Engineer: Which surface does this minibinder cover? The target is a phage protein from Bacillota, possibly just one domain of it.

Target sequence: MIKINSIELPALTDYIVSIMDISKAERNANGTVIIERIATKRKIELAFGLLTREQLSQVLNLVAPVFFTVEYVDPQDNAIKTGTFYCGDRSAGGLRYKNGRMSWKGIKFNLIER

Starting binder: GEEKWRELLRIVLEFMPALEDLVERLARPGDEFVGSFWSFSREEPTARLYDASKSGNPELLRAVRELVEEYRRRIEEVERRQ

Backbone model:
Amino acid sequence: MIKINSIELPALTDYIVSIMDISKAERNANGTVIIERIATKRKIELAFGLLTREQLSQVLNLVAPVFFTVEYVDPQDNAIKTGTFYCGDRSAGGLRYKNGRMSWKGIKFNLIER
Amino acid sequence: GEEKWRELLRIVLEFMPALEDLVERLARPGDEFVGSFWSFSREEPTARLYDASKSGNPELLRAVRELVEEYRRRIEEVERRQ
Repeated sequence: MIKINSIELPALTDYIVSIMDISKAERNANGTVIIERIATKRKIELAFGLLTREQLSQVLNLVAPVFFTVEYVDPQDNAIKTGTFYCGDRSAGGLRYKNGRMSWKGIKFNLIER
Repeated sequence: GEEKWRELLRIVLEFMPALEDLVERLARPGDEFVGSFWSFSREEPTARLYDASKSGNPELLRAVRELVEEYRRRIEEVERRQ
């Protein structure tokens, strides 16, 4: 389950939360590594199944602002978290037409915590 | 940067219904079509619109190529402003 600005997304085929520690590392006079964790950030990778044009437009518009609020399940503690994210990379999108029906495929986004 | 990104996204949002309309108009009974058309990156604000389409209808493929070229020119115009 994931929401962007309180709006639920279409069904996902992939959902991956990566945890990134931002740290400062130095060596002291004895050569010992001193590590200070400055921050912990999340990266959320999303992939969708086939979408209608309307669903795809909705998703693209939800991630268009520079920053937006994401509600998501954090796999580290299986709890619902809220954070501020921006959309980084997007994968290719394409159209499938078969049996008189249209759907959009190949839709993937990366969300990166501020 | 962000103004450029929003303009590129707008072009893609306009391309989607234009492509659907084109396929709907030109497809014959039993035709199939599969295409991959865009990708973008925010960090180097770029959009790529390309034609990797497959169909047994050559008139449809030709028309899709022309539509892709039209929208690609609009993307290039935006990218050139930087």

Analyst: It covers a target helix carrying R53, L56 and L60, and nearby strands carrying R90, L95, Y97, M102 and W104. The binder lays its first helix there, along with two short strands. All the structures and binding effects we discuss are predictions, not measurements.

Engineer: Binder loop residue F37 makes a backbone hydrogen bond with target G93. True or false: F37G would cost some binding.

Analyst: False; it is predicted to gain binding, and this variant becomes the parent sequence. G37 only grazes target A92, G93 and G94, but binder V23 now reaches target L95, and binder L9 shifts from target L60 to R90. Glycine's flexibility may let the loop settle more comfortably.

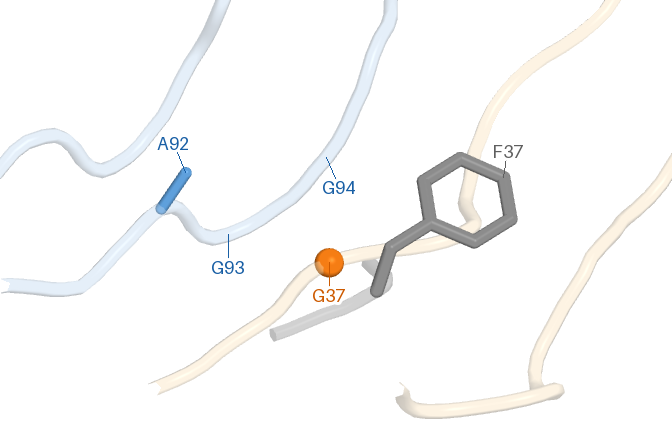
F37G beside target A92, G93 and G94, with the old side chain gray, the new residue orange and the target blue. The close-ups each come from a single predicted structure, whose polar contacts are dashed; the description keeps to bonds found in a majority of the models.

Engineer: Binder S39, in the second strand, brushes target R90 and S91. After S39T, is binding more or less avid?

Analyst: Apparently neither; predicted binding looks unchanged. T39 rests against target S91, but the extra methyl seems to add little. The parent keeps serine.

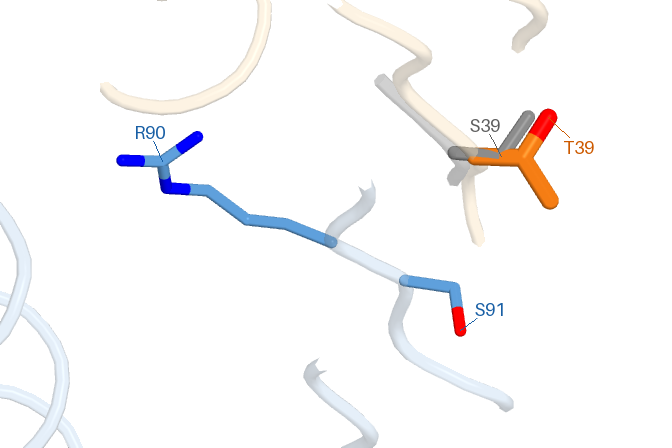
S39T with target R90 and S91.

Engineer: Binder E20, in the first helix, forms a salt bridge with target R53, hydrogen-bonds to W104 and touches L95 and M102. Binder loop residue E43 hydrogen-bonds to target Y86. Should I expect E20D with E43D to leave binding intact, or change it?

Analyst: Change it, much for the worse, in the prediction. No reliable bound arrangement emerges. Aspartate keeps the charge but is one carbon shorter, so it may fall short of its partners at either position.

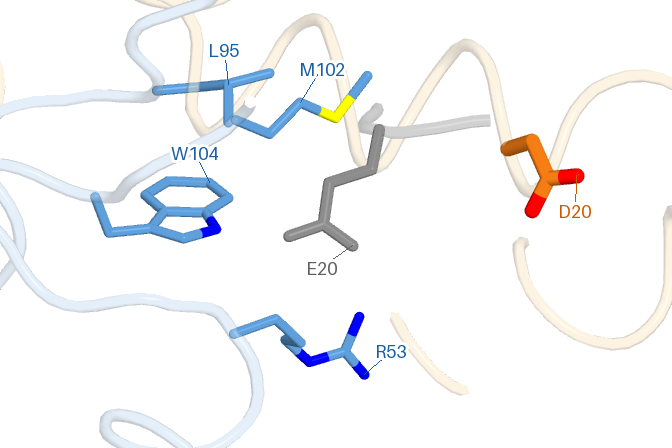
E20D, overlaid on the parent's pose, with target R53, L95, M102 and W104.

Engineer: Binder F33 touches target L95 and pairs backbones with Y97, G37 grazes the target strand, and binder R42 pairs backbones with target G88. Would F33W, G37T and R42F together be worth keeping?

Analyst: No, predicted binding declines. W33 keeps the old contacts, T37 skims target G93 and G94, and F42 lies against target V63, A64 and C87. Binder L9 and W38 lose target R90. Giving up glycine may matter, but the replacements can't be separated.

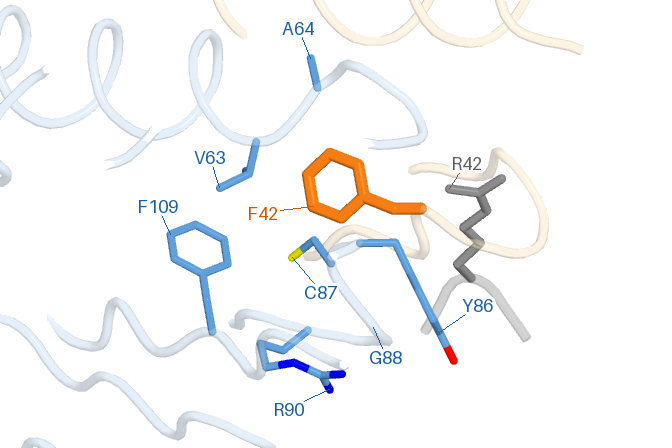
R42F near target V63, A64, C87 and G88.

Engineer: In the binder helix, L19 touches target L95, and V23 touches L95, Y97 and M102. I'm worried L19M with V23L might wreck binding. Should I be?

Analyst: Yes, binding is predicted to worsen, though not to collapse. Both new residues touch target L95, but L23 loses Y97 and M102, and binder F33 loses L95. Compact valine may fit this hydrophobic patch better, although methionine could share the blame.

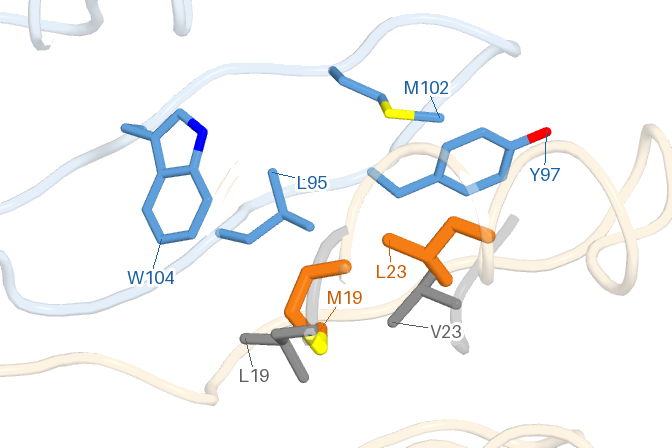
V23L and L19M with target L95, Y97, M102 and W104.

Engineer: Binder E20 links to target R53 and W104, and V23 sits on that same patch. True or false: E20D with V23M would cost binding.

Analyst: True, and the predicted loss is large, with no dependable complex to inspect. E20D has now appeared in two severe losses, which suggests its reach matters, but the longer methionine could also crowd the patch.

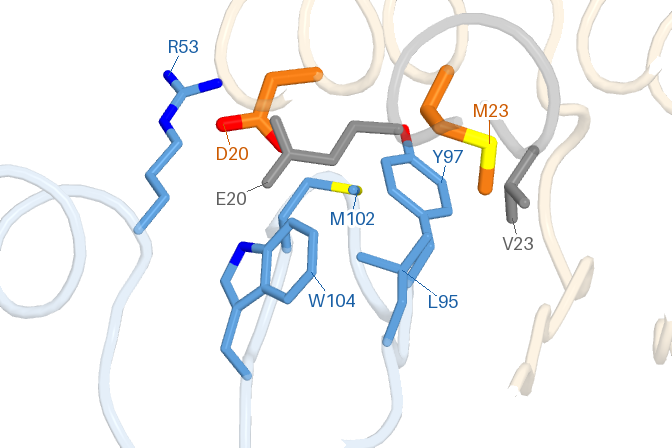
E20D and V23M with target R53, L95, Y97, M102 and W104.

Engineer: Binder helix residue L13 contacts target L60, and E24 just reaches target M102. After L13I with E24I, is binding more or less avid?

Analyst: Neither, by the prediction. I13 has no consistent target contact, while I24 settles against target M102. A hydrophobic loss and gain may cancel, or neither may matter much. The parent stays.

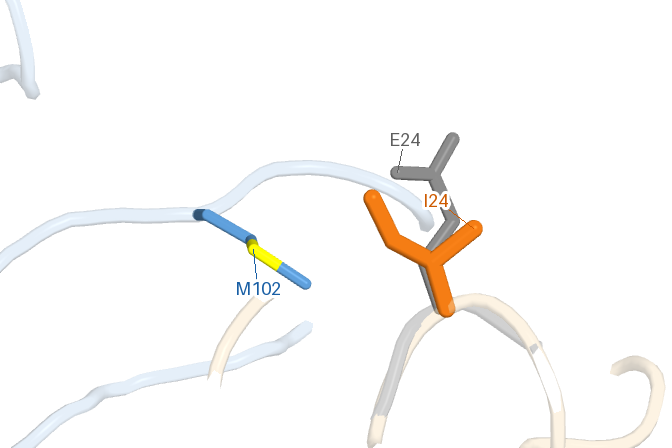
E24I beside target M102.

Engineer: Binder G37 lightly touches target A92 through G94. Should I expect G37Q to leave binding intact, or change it?

Analyst: It is expected to change it for the worse. Q37 rests on target G93, and the binder helix gains some contacts, but binder L9 and W38 lose target R90, and R42 loses its bond to target G88. As a lone replacement, this supports the idea that the loop does better without a side chain here.

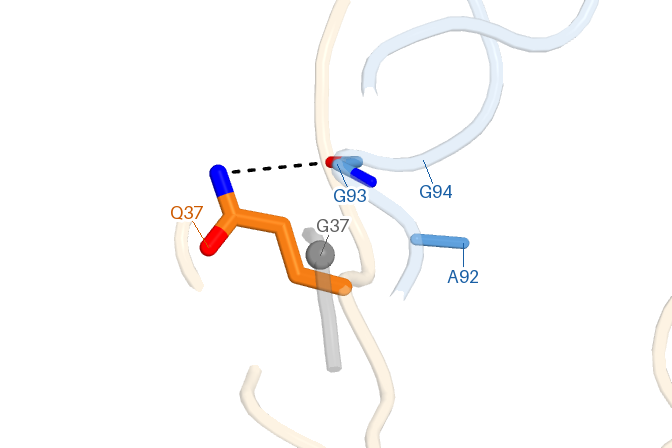
G37Q with target A92, G93 and G94.

Engineer: Binder A27, in the loop after the first helix, touches target Y97. If A27W were adopted, would it be worth keeping?

Analyst: No, modelled binding falls. W27 still touches target Y97, while farther off, binder S41 and R42 lose their hydrogen bonds to target D89 and G88. The large ring may nudge the binder out of position without finding a new partner.

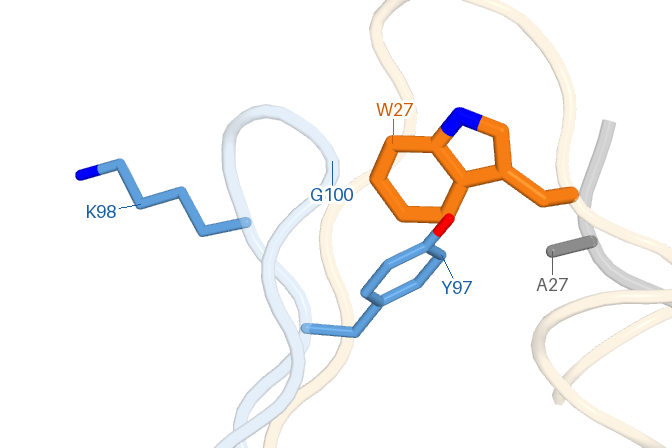
A27W near target Y97, K98 and G100.

Engineer: Binder L19 lies against target L95, and loop residue D31 grazes target Y97. Should I worry about L19R with D31I?

Analyst: Yes, binding is predicted to worsen sharply, and the binder has no trustworthy placement. Putting a charge against hydrophobic L95 of the target is a plausible cause, though losing the loop's aspartate could contribute.

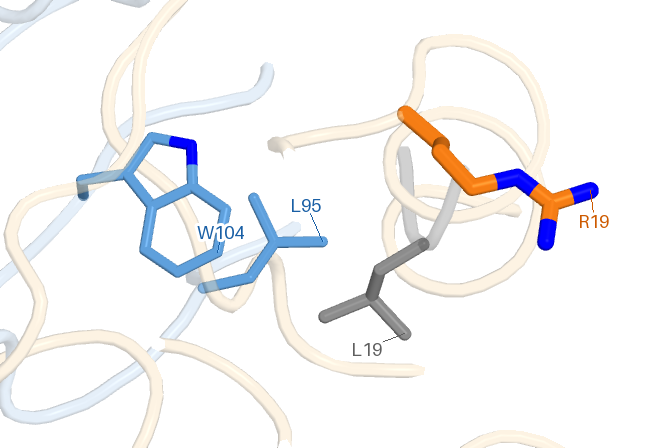
L19R, overlaid on the parent's pose, with target L95 and W104.

Engineer: Binder A27 touches target Y97, S36 brushes target G94 and W104, and G37 skims the same strand as before. True or false: A27S, S36D and G37L would cost binding.

Analyst: True, binding is predicted to drop. S27 keeps target Y97, D36 and L37 make only glancing contact around G93, and binder W38 loses target R90 and S91. That fits a preference for glycine at binder position 37, though the other replacements may also count.

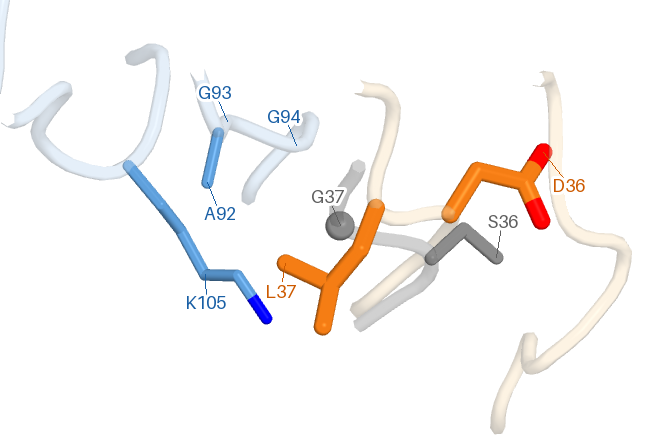
G37L and S36D with target A92, G93, G94 and K105.

Engineer: Binder loop residue E32 leans on target K98. After E32D, is binding more or less avid?

Analyst: It computes as about the same, so E32 stays. D32 only brushes target Y97, K98 and N99. This contact seems peripheral enough to tolerate a shorter acid.

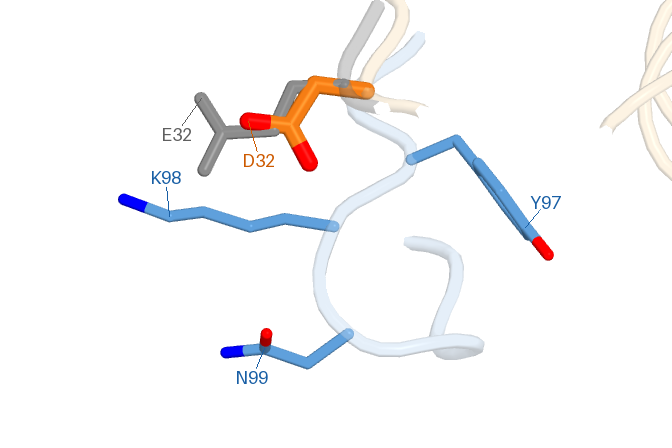
E32D near target Y97, K98 and N99.

Engineer: Binder P17, within the first helix, touches target R53. Should I expect P17V to leave binding intact, or change it?

Analyst: Leave it intact, according to the prediction. V17 also touches target R53, and contacts elsewhere are both gained and lost. Valine restores a backbone NH that proline lacks, but no benefit is evident, and the parent is unchanged.

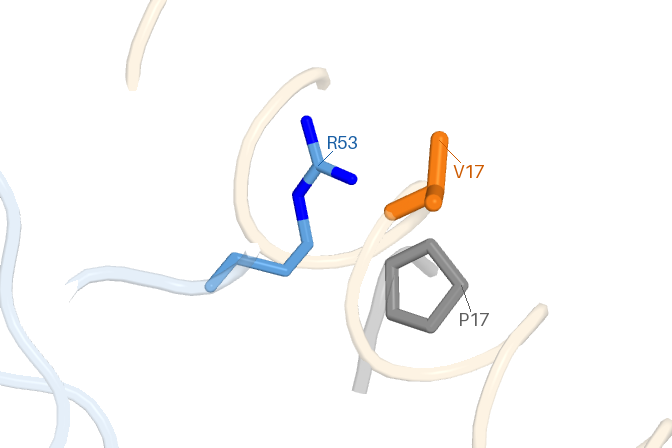
P17V beside target R53.

Engineer: In the binder's second strand, F40 touches and pairs backbones with target R90, and S41 hydrogen-bonds to target D89. Binder E43 bonds to target Y86. Would F40Y, S41H and E43R be worth adopting?

Analyst: No, predicted binding declines steeply, leaving no credible docked structure. Extra bulk could disrupt the strand pairing, and the charge reversal could break the link to target Y86. I can't single out a cause.

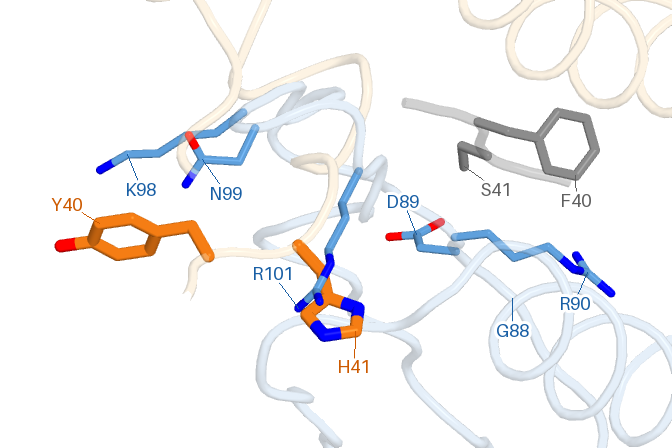
F40Y and S41H, overlaid on the parent's pose, near target G88, D89 and R90.

Engineer: Binder E20 bonds to target R53 and W104, D31 grazes target Y97, and S41 bonds to target D89. I'm worried E20Q, D31V and S41Y might wreck binding. Should I be?

Analyst: Yes, a severe loss is predicted, with no convincing binding mode. Glutamine has glutamate's reach but cannot form a salt bridge, and tyrosine is much larger than serine. Either could be responsible, as could the valine, since all three positions have featured in other large losses.

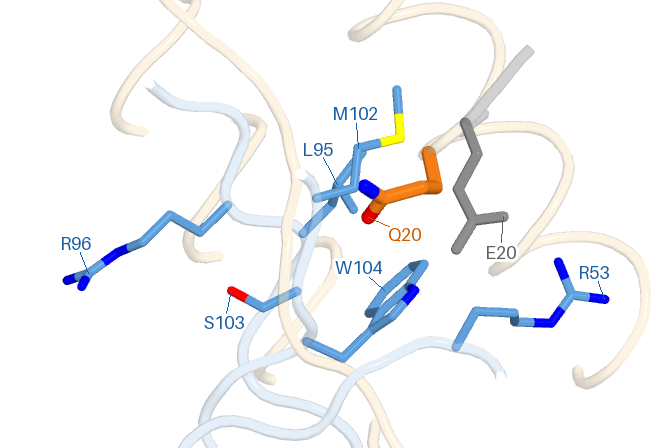
E20Q, overlaid on the parent's pose, with target R53, L95, M102 and W104.

Engineer: In the parent, binder helix residue W5 has no persistent target contact, S36 brushes target G94 and W104, and F40 touches and pairs with target R90. True or false: W5F, S36G and F40I would cost binding.

Analyst: False; a gain is predicted, and this becomes the parent sequence. F5 nestles against target A64 and R90, while G36 and I40 keep the earlier contacts. Binder M16 regains target R53, and W38 reaches target L56. The smaller ring may fit better, glycine may ease the loop, and isoleucine suits strands, but none is tested alone.

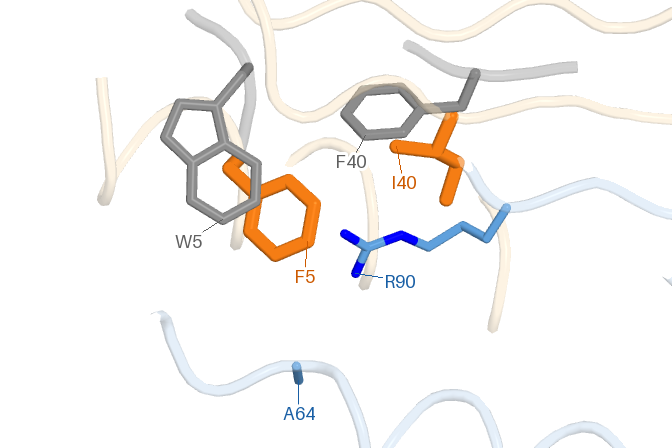
F40I and W5F with target A64 and R90.

Engineer: Binder P17 touches target R53. Binder W38, in the second strand, touches target L56, L60, R90, S91 and A92, pairing backbones with A92. After P17V with W38F, is binding more or less avid?

Analyst: More avid, the prediction says, so both are carried forward. V17 stays on target R53. F38 keeps target L56, L60 and the A92 pairing, trading R90 and S91 for W104, so it may sit better among the hydrophobic residues. P17V alone was neutral on the earlier parent, making W38F the likelier contributor, though they could cooperate.

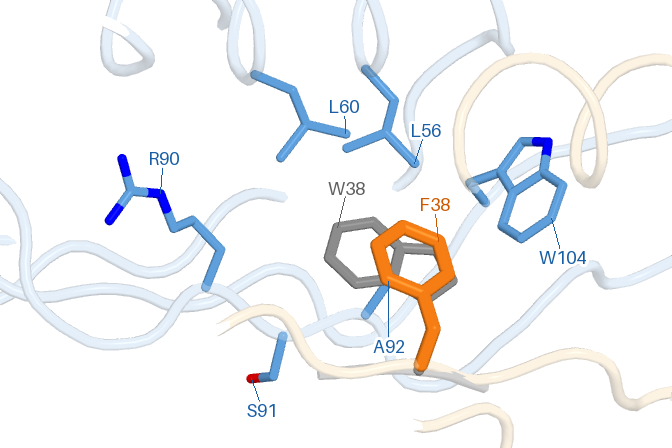
W38F with target L56, L60, R90, S91, A92 and W104.

Engineer: Which design comes out best overall?

Analyst: That latest variant, carrying W5F, P17V, S36G, F37G, W38F and F40I. It is predicted to bind far better than the starting design, with a confidently modelled interface.

Final binder: GEEKFRELLRIVLEFMVALEDLVERLARPGDEFVGGGFSISREEPTARLYDASKSGNPELLRAVRELVEEYRRRIEEVERRQ

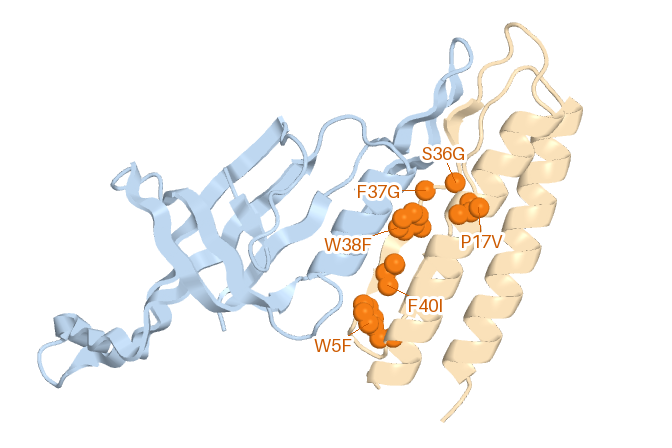
The final complex, with the target pale blue, the binder pale orange and the side chains that differ from the start as orange spheres.

Engineer: So what does this target want from a binder?

Analyst: The predictions favor a binder that pairs backbones with the target's strand, here binder F33, G35, F38 and I40 with target Y97, L95, A92 and R90. They favor glycine at binder position 37, the clearest single result, and accommodate another at 36.

Hydrophobic side chains of moderate size appear to suit the rest: binder F38 against target L56, L60 and W104, F5 against target A64 and R90, and L19 and V23 over the target's L95, Y97 and M102 patch. Binder E20 seems to need both its length and its charge to engage target R53 and W104, and small, polar S41 suits target D89, although neither was replaced alone.

The predictions argue against a side chain at binder position 37 or a bulky one at 27. Less certainly, they disfavor charge at 19, larger residues at 23 or 41, and replacing D31 or E43. Binder positions 17, 32 and 39 tolerate the modest replacements tried.